Designing an antibody Fv against a homeobox-domain-containing protein from Conidiobolus coronatus

Target sequence: MNGRLRSRSQSKSFLPRRKRVTTKQLQVLNEQFKKNPFPSIEQRSKLSDILDISAKSIQIWFQNKRQTIRNNY

Starting Fv, with VH and VL each numbered sequentially: VH: EVQLQQSGAELVKPGASVKISCKASGYTSTHDLMNWVKQSRGKSLEWIGYIYLKSGATNYNQRFKGKATLTVDKSSSTAYIQLNSLTSEDSAVYYCARLNILRYDALDYWGQGTSVTVSS VL: DIVMTQTTSSLSASLGDRVTISCRASQDINNTLNWYQQKPDGTVKLLLYYTSNLASGVPSRFSGSGSGTDYSLTISNLEPEDIATYYCQQGLDVPMTFGGGTKLEIK

This is the structural model for those sequences.
């Protein structure tokens, strides 16, 4: 389910250049991060299929999450 | 002071198995990815895999699937690598090295290395 | 797998020299490049992480630079204890991969 089929009617949204992660997608990503904060290509491919997010975007998300945790200390 | 102490050198016959230990001390290790790295004589470093001490989750280099098994004993802060069906190609120095996810995406402390020699 | 290449396998230099060791990645690694020093006795230490950050206790004569696929380690004012083999390593992706190493000898 790509978010472009359902526009943001109240905000008069135009096609964004990239999609934002939904609350449910974020929950899955955070749960997977707790289990394994450095996923392999195979694990990212599985997440990509489940979440309909590119494997590269998932790689970047995990890298950014690790950096965010470090910066908050 | 973080220290990773590995078990001693192994001389084994082809077909045998060996289990190398890596004991972490000087800190609480639950946020560690404990990595294992192989170095054959005169060659570069080759990443084998890691085990995440918090969850027990593992990632293996595809080249070592079936060869290496990573485990951890959380109560003693000790990680293990078991190498199966040994051949002369498995003769190398094996290092443990940690990646602490609260510090760096890097192997910031290394064990002293464990030499494994498989007699031909 | 991301291939890391150190084209110079061995390097000789004099005490006090400035030395640069190169490392190239087979694809953009977004500055996730680490450097390790392996002494002749086999001891391995982290020198630099994320391209240019010095690890704890590493002398300031070590520095790192680069981006994209091209990275370098520079050692200024070479000291006798710098006799070692230097490895680059990408930390972006699994499997983590190392360069072939550059052995530094001091004349």
């Amino acid at each position: 389910m790509n978010g472009r089929l359902r526009s943001r009617s109240q905000s008069k949204s135009f096609l964004p250049r990239r999609k934002r992660v939904t609350t449910k997608q974020l929950q899955v990503l955070n749960e997977q991060f707790k289990k394994n904060p450095f996923p392999s290509i195979e694990q990212r491919s599985k997440l990509s299929d489940i979440l309909d997010i590119s494997a590269k975007s998932i790689q970047i998300w995990f890298q950014n999450k690790r950096q965010t945790i470090r910066n908050n200390y | 002071e973080v220290q990773l102490q590995q078990s001693g050198a192994e001389l084994v016959k082809p077909g045998a198995s060996v289990k190398i230990s890596c004991k972490a001390s000087g800190y609480t290790s639950t946020h560690d990815l404990m990595n294992w790295v192989k170095q054959s004589r005169g060659k570069s470093l080759e990443w084998i895999g890691y085990i995440y001490l918090k969850s027990g989750a593992t990632n293996y280099n595809q080249r070592f699937k079936g060869k290496a098994t990573l485990t951890v004993d959380k109560s003693s802060s000790t990680a293990y690598i078991q190498l199966n069906s040994l051949t002369s190609e498995d003769s190398a120095v094996y290092y443990c090295a940690r990646l602490n996810i609260l510090r760096y995406d890097a192997l910031d402390y290394w064990g002293q290395g464990t030499s494994v020699t498989v007699s031909s | 797998d991301i291939v890391m290449t150190q084209t110079t396998s061995s390097l000789s230099a004099s005490l006090g020299d400035r030395v640069t060791i190169s490392c190239r990645a087979s694809q953009d690694i977004n500055n996730t490049l680490n450097w390790y020093q392996q002494k002749p006795d086999g001891t391995v230490k982290l020198l630099l992480y994320y391209t240019s950050n010095l690890a704890s206790g590493v002398p300031s004569r070590f520095s790192g630079s680069g981006s994209g696929t091209d990275y370098s380690l520079t050692i200024s004012n070479l000291e006798p204890e710098d006799i070692a083999t230097y490895y680059c390593q990408q930390g972006l992706d699994v499997p983590m991969t190392f360069g072939g190493g550059t052995k530094l000898e001091i004349k």

All structures and outcomes here come from computer predictions, and none has been measured.

1. VH Y52 rests against target K35 and P37, while VH I101 touches P37 and hydrogen-bonds through its backbone to R70. How would VH Y52E with I101V change the interaction? It is predicted to weaken it. The variant finds no reliable placement on the target. Both swaps trim nonpolar surface beside P37, which may be the cause, though their effects cannot be separated.

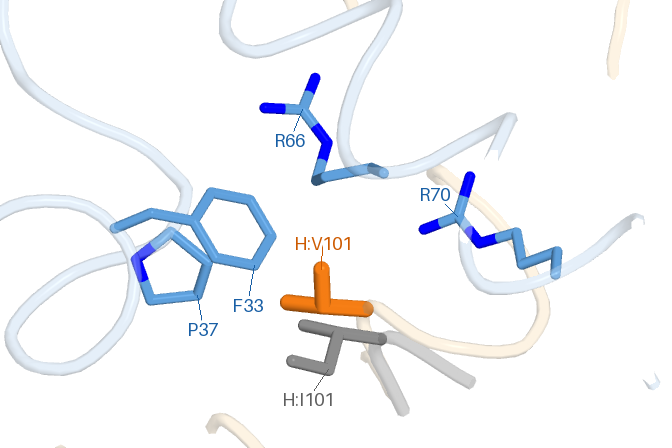
VH I101V, overlaid on the earlier pose near target F33, P37, R66 and R70, with the old side chain gray, the new one orange and target residues blue. These views use one predicted model apiece and draw its polar contacts as dashes; the text counts only contacts that most of the models share.

2. VH R103 only grazes target R70. Weaker or stronger: the binder with VH R103Y? Neither, by prediction. The tyrosine lies against target Y73 and its backbone hydrogen-bonds to R70, but these contacts bring no evident gain.

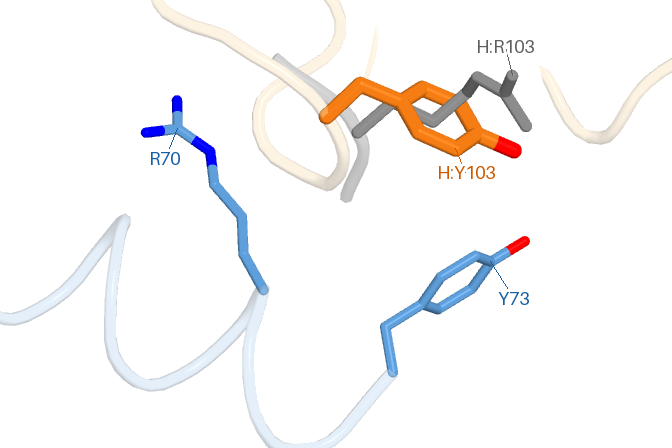
VH R103Y with target R70 and Y73.

3. VL N30 brushes target Q63, and VL L92 leans on Q59. What consequence does VL N30S with L92T have for binding? Essentially none is predicted. The serine makes no lasting contact, while the threonine hydrogen-bonds to Q63 and, through its backbone, to Q59 and Q63. Polar contacts may simply be compensating for lost packing.

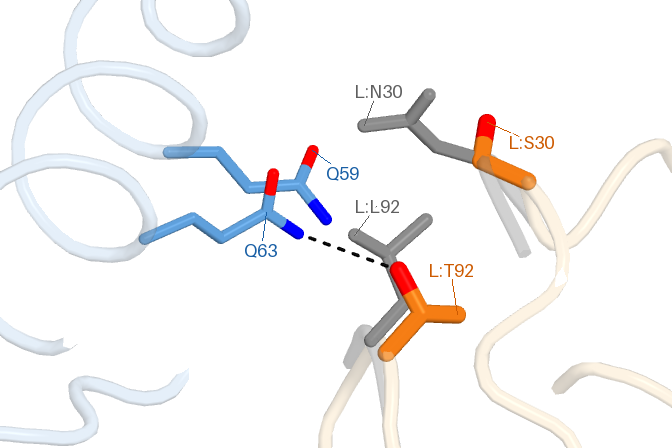
VL L92T and N30S with target Q59 and Q63.

4. VL G91 makes faint contact with target F38. For binding, is VL G91R an upgrade or a downgrade? A large predicted downgrade. The model no longer settles on a bound arrangement. A long, charged side chain probably fits poorly in the space beside that aromatic ring.

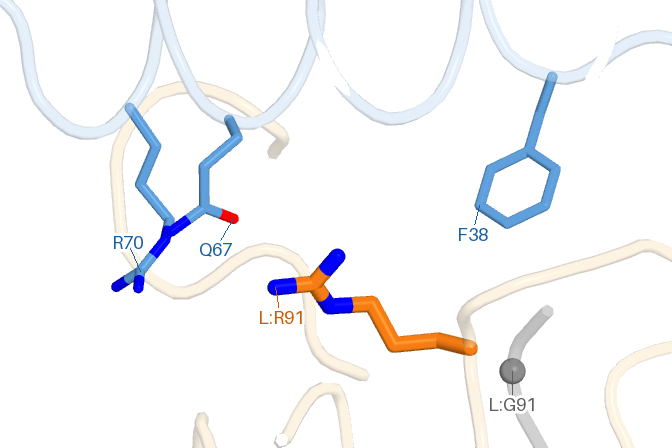
VL G91R with target F38, Q67 and R70.

5. VH L102 sits against target Y73. Would trading the baseline for the VH L102Q variant improve our hit? No, it is predicted to be a lateral change. The glutamine touches target I69 instead, suggesting that this position does not depend on a hydrophobic side chain.

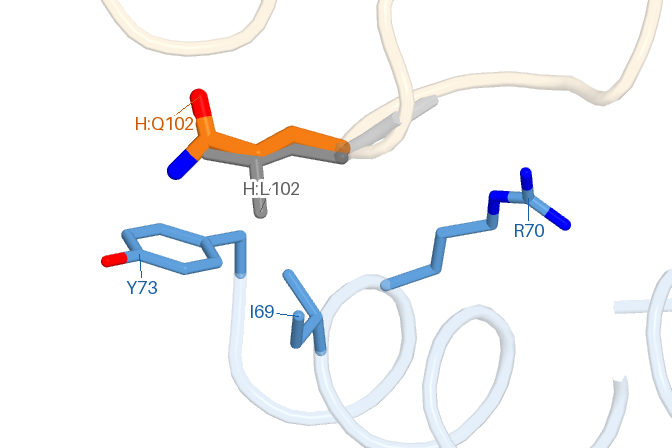
VH L102Q with target I69, R70 and Y73, the old binder overlaid on the new pose.

6. VH D105 forms salt bridges with target R66 and R70, and VL V94 contacts F38 and S40. Would a variant with VH D105S and VL V94A bind better or worse than the baseline? Worse, the prediction says. No dependable pose emerges. Both side chains shrink, so either may leave part of the target uncovered.

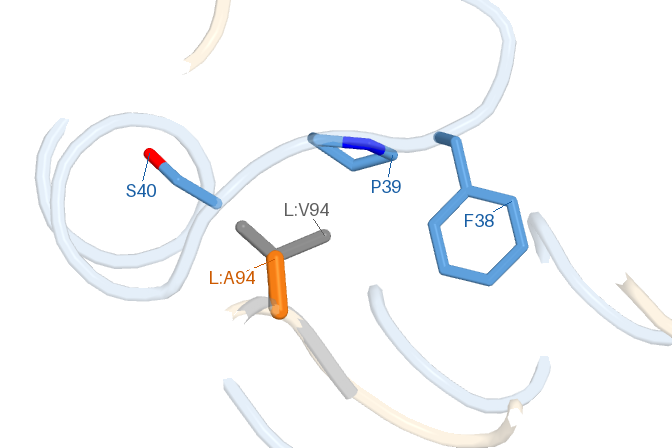
VL V94A, overlaid on the earlier pose, with target F38, P39 and S40.

7. VL G91 still lies at the fringe of target F38. How would VL G91T change the interaction? It is predicted to strengthen it, and this variant becomes the baseline. The threonine also just skims F38, so contacts do not explain the gain. A small, branched residue might steady CDR-L3 without the crowding that arginine would cause.

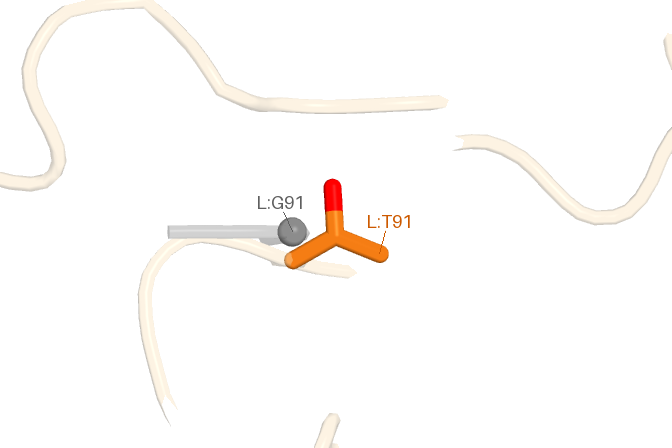
VL G91T, with no target residue near enough to draw.

8. VH N100 lightly touches target R70, as VL T91 does F38. Weaker or stronger: the binder with VH N100L and VL T91P? Much weaker, as modelled. The complex has no convincing arrangement. Proline could distort CDR-L3, or the asparagine could be supporting CDR-H3, and this step cannot distinguish the two.

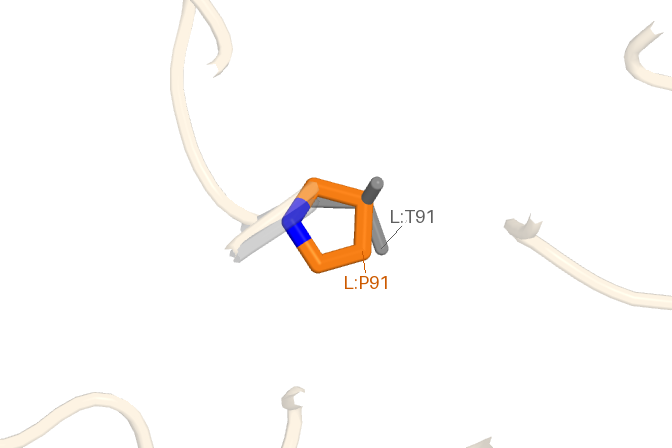
VL T91P, overlaid on the earlier pose, with no target residue near enough to draw.

9. VH L102 contacts target Y73, and VL T91 skims F38. What consequence does VH L102Q with VL T91L have? Predicted binding becomes weaker. The glutamine meets I69 and Y73, and the leucine presses against F38, as do VH L99 and I101. However, VH S55 and A57 lose hold of target K35 and N36. Since L102Q alone was neutral earlier, suspicion falls on the bulkier VL 91, which may nudge the target away from CDR-H2.

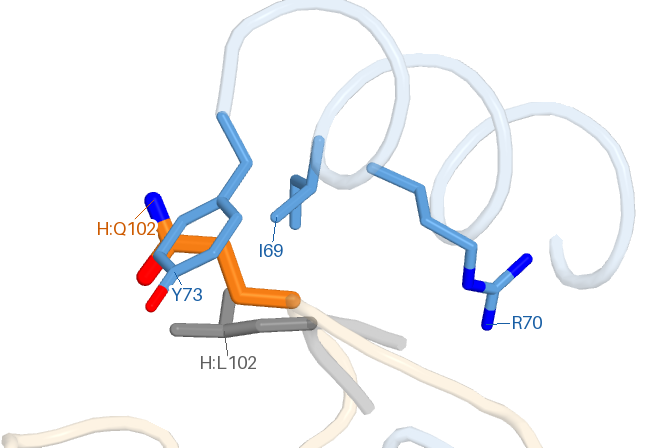
VH L102Q with target I69, R70 and Y73.

10. VH I101 touches target P37 and makes a backbone hydrogen bond to R70, while VL V94 rests on F38. Is VH I101F with VL V94T an upgrade or a downgrade? A predicted downgrade. The phenylalanine keeps those contacts and adds F33 and R66, but the threonine leaves F38 and only brushes P39, S40 and I41. Losing the valine's nonpolar contact may outweigh the additions, or the ring may be too large.

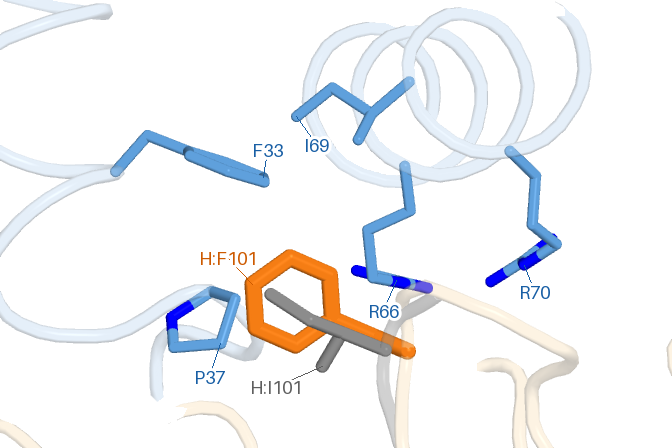
VH I101F with target F33, P37, R66, I69 and R70.

11. VH L102 lies on target Y73, and VH D105 pairs with R66 and R70. Would moving to VH L102Q with D105L improve our hit? Yes, an improvement is predicted, and both swaps enter the baseline. The glutamine touches I69 and the leucine lies along R66. VL T32 gains a hydrogen bond to Q67, while VL Y50 and L92 reach R70 and Q63. The salt bridge from VL D93 to R44 goes, as do VH backbone bonds to R70. Given the earlier neutral result for L102Q, D105L is the likelier contributor, perhaps because arginine's hydrocarbon stem makes a good partner for leucine.

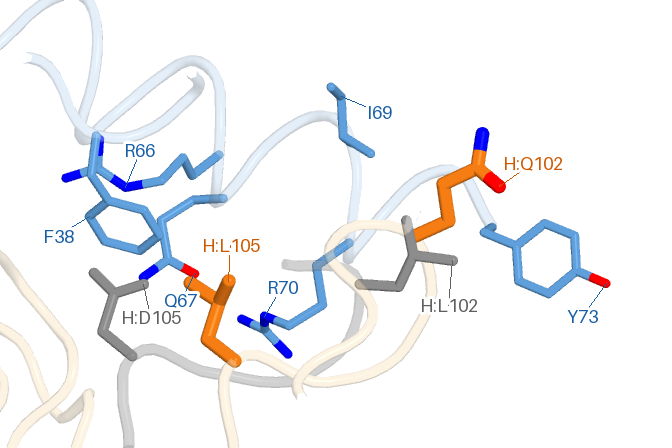
VH D105L and L102Q with target F38, R66, Q67, I69, R70 and Y73.

12. VH L33 nestles against target P37 and F38. Would the VH L33F variant bind better or worse than the baseline? Far worse, by prediction. The ring touches the same residues, but VL T32 loses its bond to Q67, and VL D93 gives up Q63 and R66 while regaining R44. The extra bulk may unseat the target helix from VL.

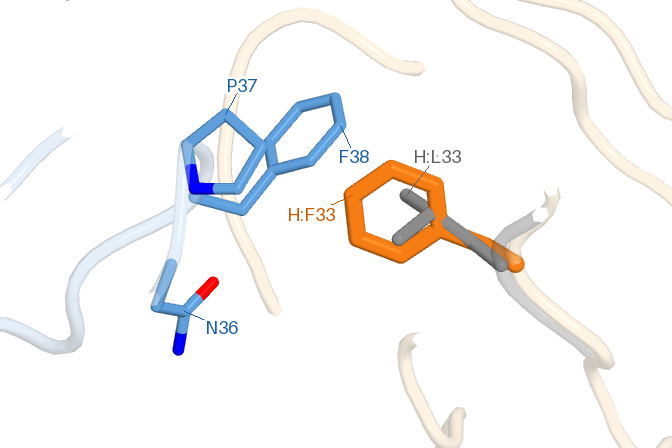
VH L33F with target N36, P37 and F38.

13. VH Y104 has no consistent target contact, and VH L105 lies along target R66. How would VH Y104S with L105S change the interaction? It is predicted to weaken it greatly. VH S104 merely grazes R70, and S105 makes no lasting contact. VL T32 and D93 also lose their bonds to Q63, R66 and Q67. Serine probably cannot replace the leucine's packing, though the tyrosine may matter for loop shape too.

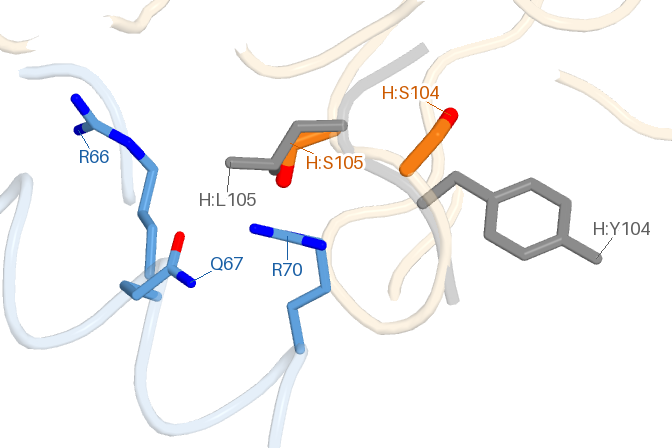
VH L105S and Y104S with target R66, Q67 and R70.

14. VH R103 has only a glancing contact with target R70. Weaker or stronger: the binder with VH R103L? Much weaker, in the model. The leucine holds no target residue and the pose shifts. VH L33, Y52 and S55 lose contacts with F38, P37 and K35, respectively, while VH Y50 and N59 gain others around N36. Tyrosine was tolerated here in an earlier baseline, so charge alone seems an unlikely explanation. The position may influence how CDR-H3 sits.

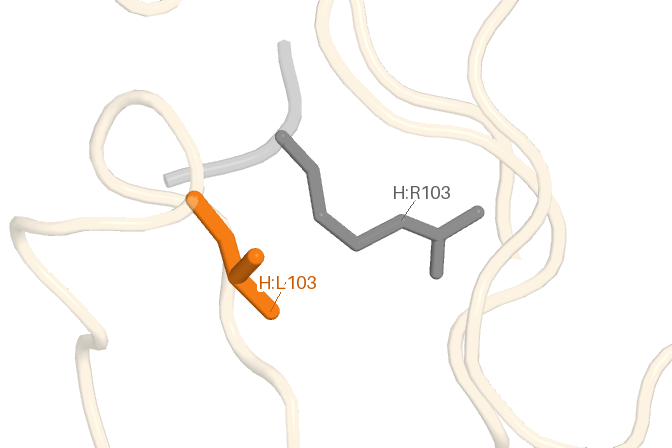
VH R103L, with no target residue near enough to draw.

15. VH R103 grazes target R70, while VL L92 touches Q63 and hydrogen-bonds through its backbone to R66. What consequence does VH R103G with VL L92F have? Binding is expected to become weaker. The glycine skims R70 and Y73, and the phenylalanine keeps the leucine's contacts and adds Q59. VL T32 switches from Q67 to Q63, and VL D93 loses Q63 and R66. Either a looser CDR-H3 or a crowded CDR-L3 could be responsible.

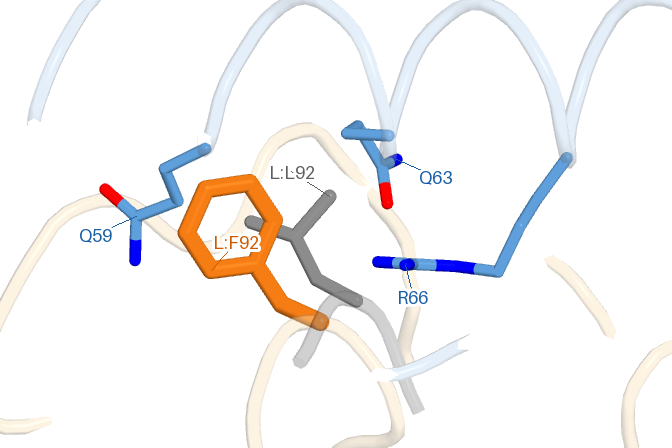
VL L92F with target Q59, Q63 and R66.

16. VL N30 now has no regular target partner, and VL T32 hydrogen-bonds to target Q67. Is VL N30L with T32D an upgrade or a downgrade? A predicted upgrade, and both swaps are kept. The leucine rests on Q63, and the aspartate hydrogen-bonds to Q63 and Q67. VH L99 reaches F38, and VH Y104 and L105 engage R70, although VL D93 loses its bonds to Q59, Q63 and R66. A carboxylate suits glutamine's amide donors, which may explain the gain, but neither swap is tested alone.

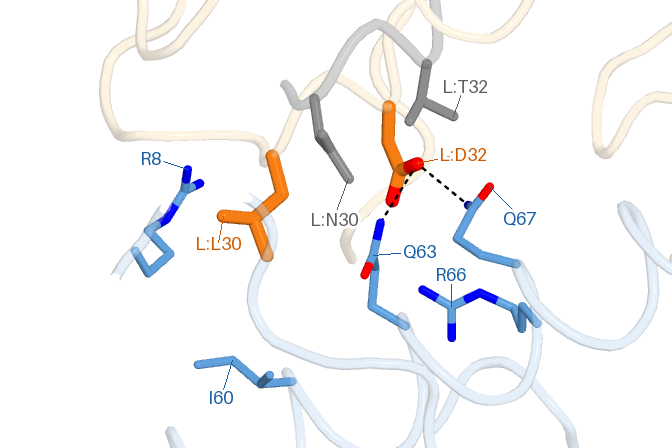
VL T32D and N30L with target R8, I60, Q63, R66 and Q67.

The best design overall carries VH L102Q and D105L with VL N30L, T32D and G91T. It has a confidently modelled interface and is predicted to bind far better than the starting Fv.

Final sequence: VH: EVQLQQSGAELVKPGASVKISCKASGYTSTHDLMNWVKQSRGKSLEWIGYIYLKSGATNYNQRFKGKATLTVDKSSSTAYIQLNSLTSEDSAVYYCARLNIQRYLALDYWGQGTSVTVSS VL: DIVMTQTTSSLSASLGDRVTISCRASQDILNDLNWYQQKPDGTVKLLLYYTSNLASGVPSRFSGSGSGTDYSLTISNLEPEDIATYYCQQTLDVPMTFGGGTKLEIK

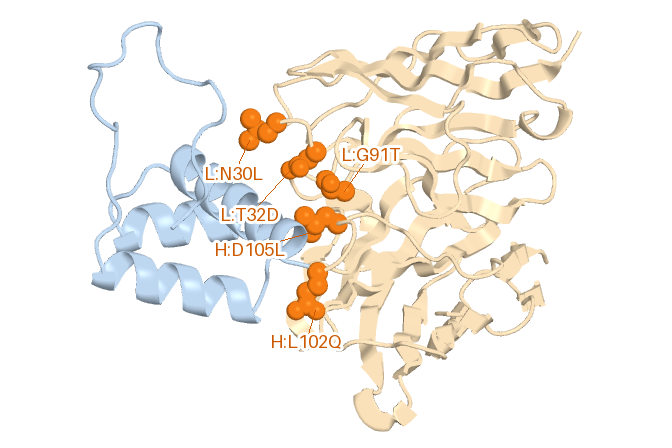
The final complex, with the target pale blue, the binder pale orange and side chains that differ from the start shown as orange spheres.

Around target K35 to F38, the predictions favor a snug, largely nonpolar fit. VH L33, Y52 and I101 cover P37, while VH L33, Y50, L99 and VL M96 surround F38. VH Y50, S55 and N59 add hydrogen bonds to this stretch. Nearby, VL V94 is best kept, and VL 91 does best with a small threonine.

Along the target helix from Q59 to R70, the predictions favor hydrogen-bond acceptors for the glutamines and packing against the arginines. VL D32 bonds to Q63 and Q67, flanked by leucines at VL 30 and 92. VH L105 lies against R66 and R70, with VL Y49 and Y50 also covering R70. At the edges, VL D93 pairs with target R44, and VH 102 accepts leucine or glutamine beside Y73.

The predictions argue against phenylalanine at VH 33, arginine at VL 91 and leucine at VH 103. Evidence from paired swaps also counts, less firmly, against serine at VH 105, leucine or proline at VL 91, and changes at VH 52, VH 101 or VL 94. Added contacts do not guarantee a predicted gain, and residues that scarcely meet the target can still matter greatly.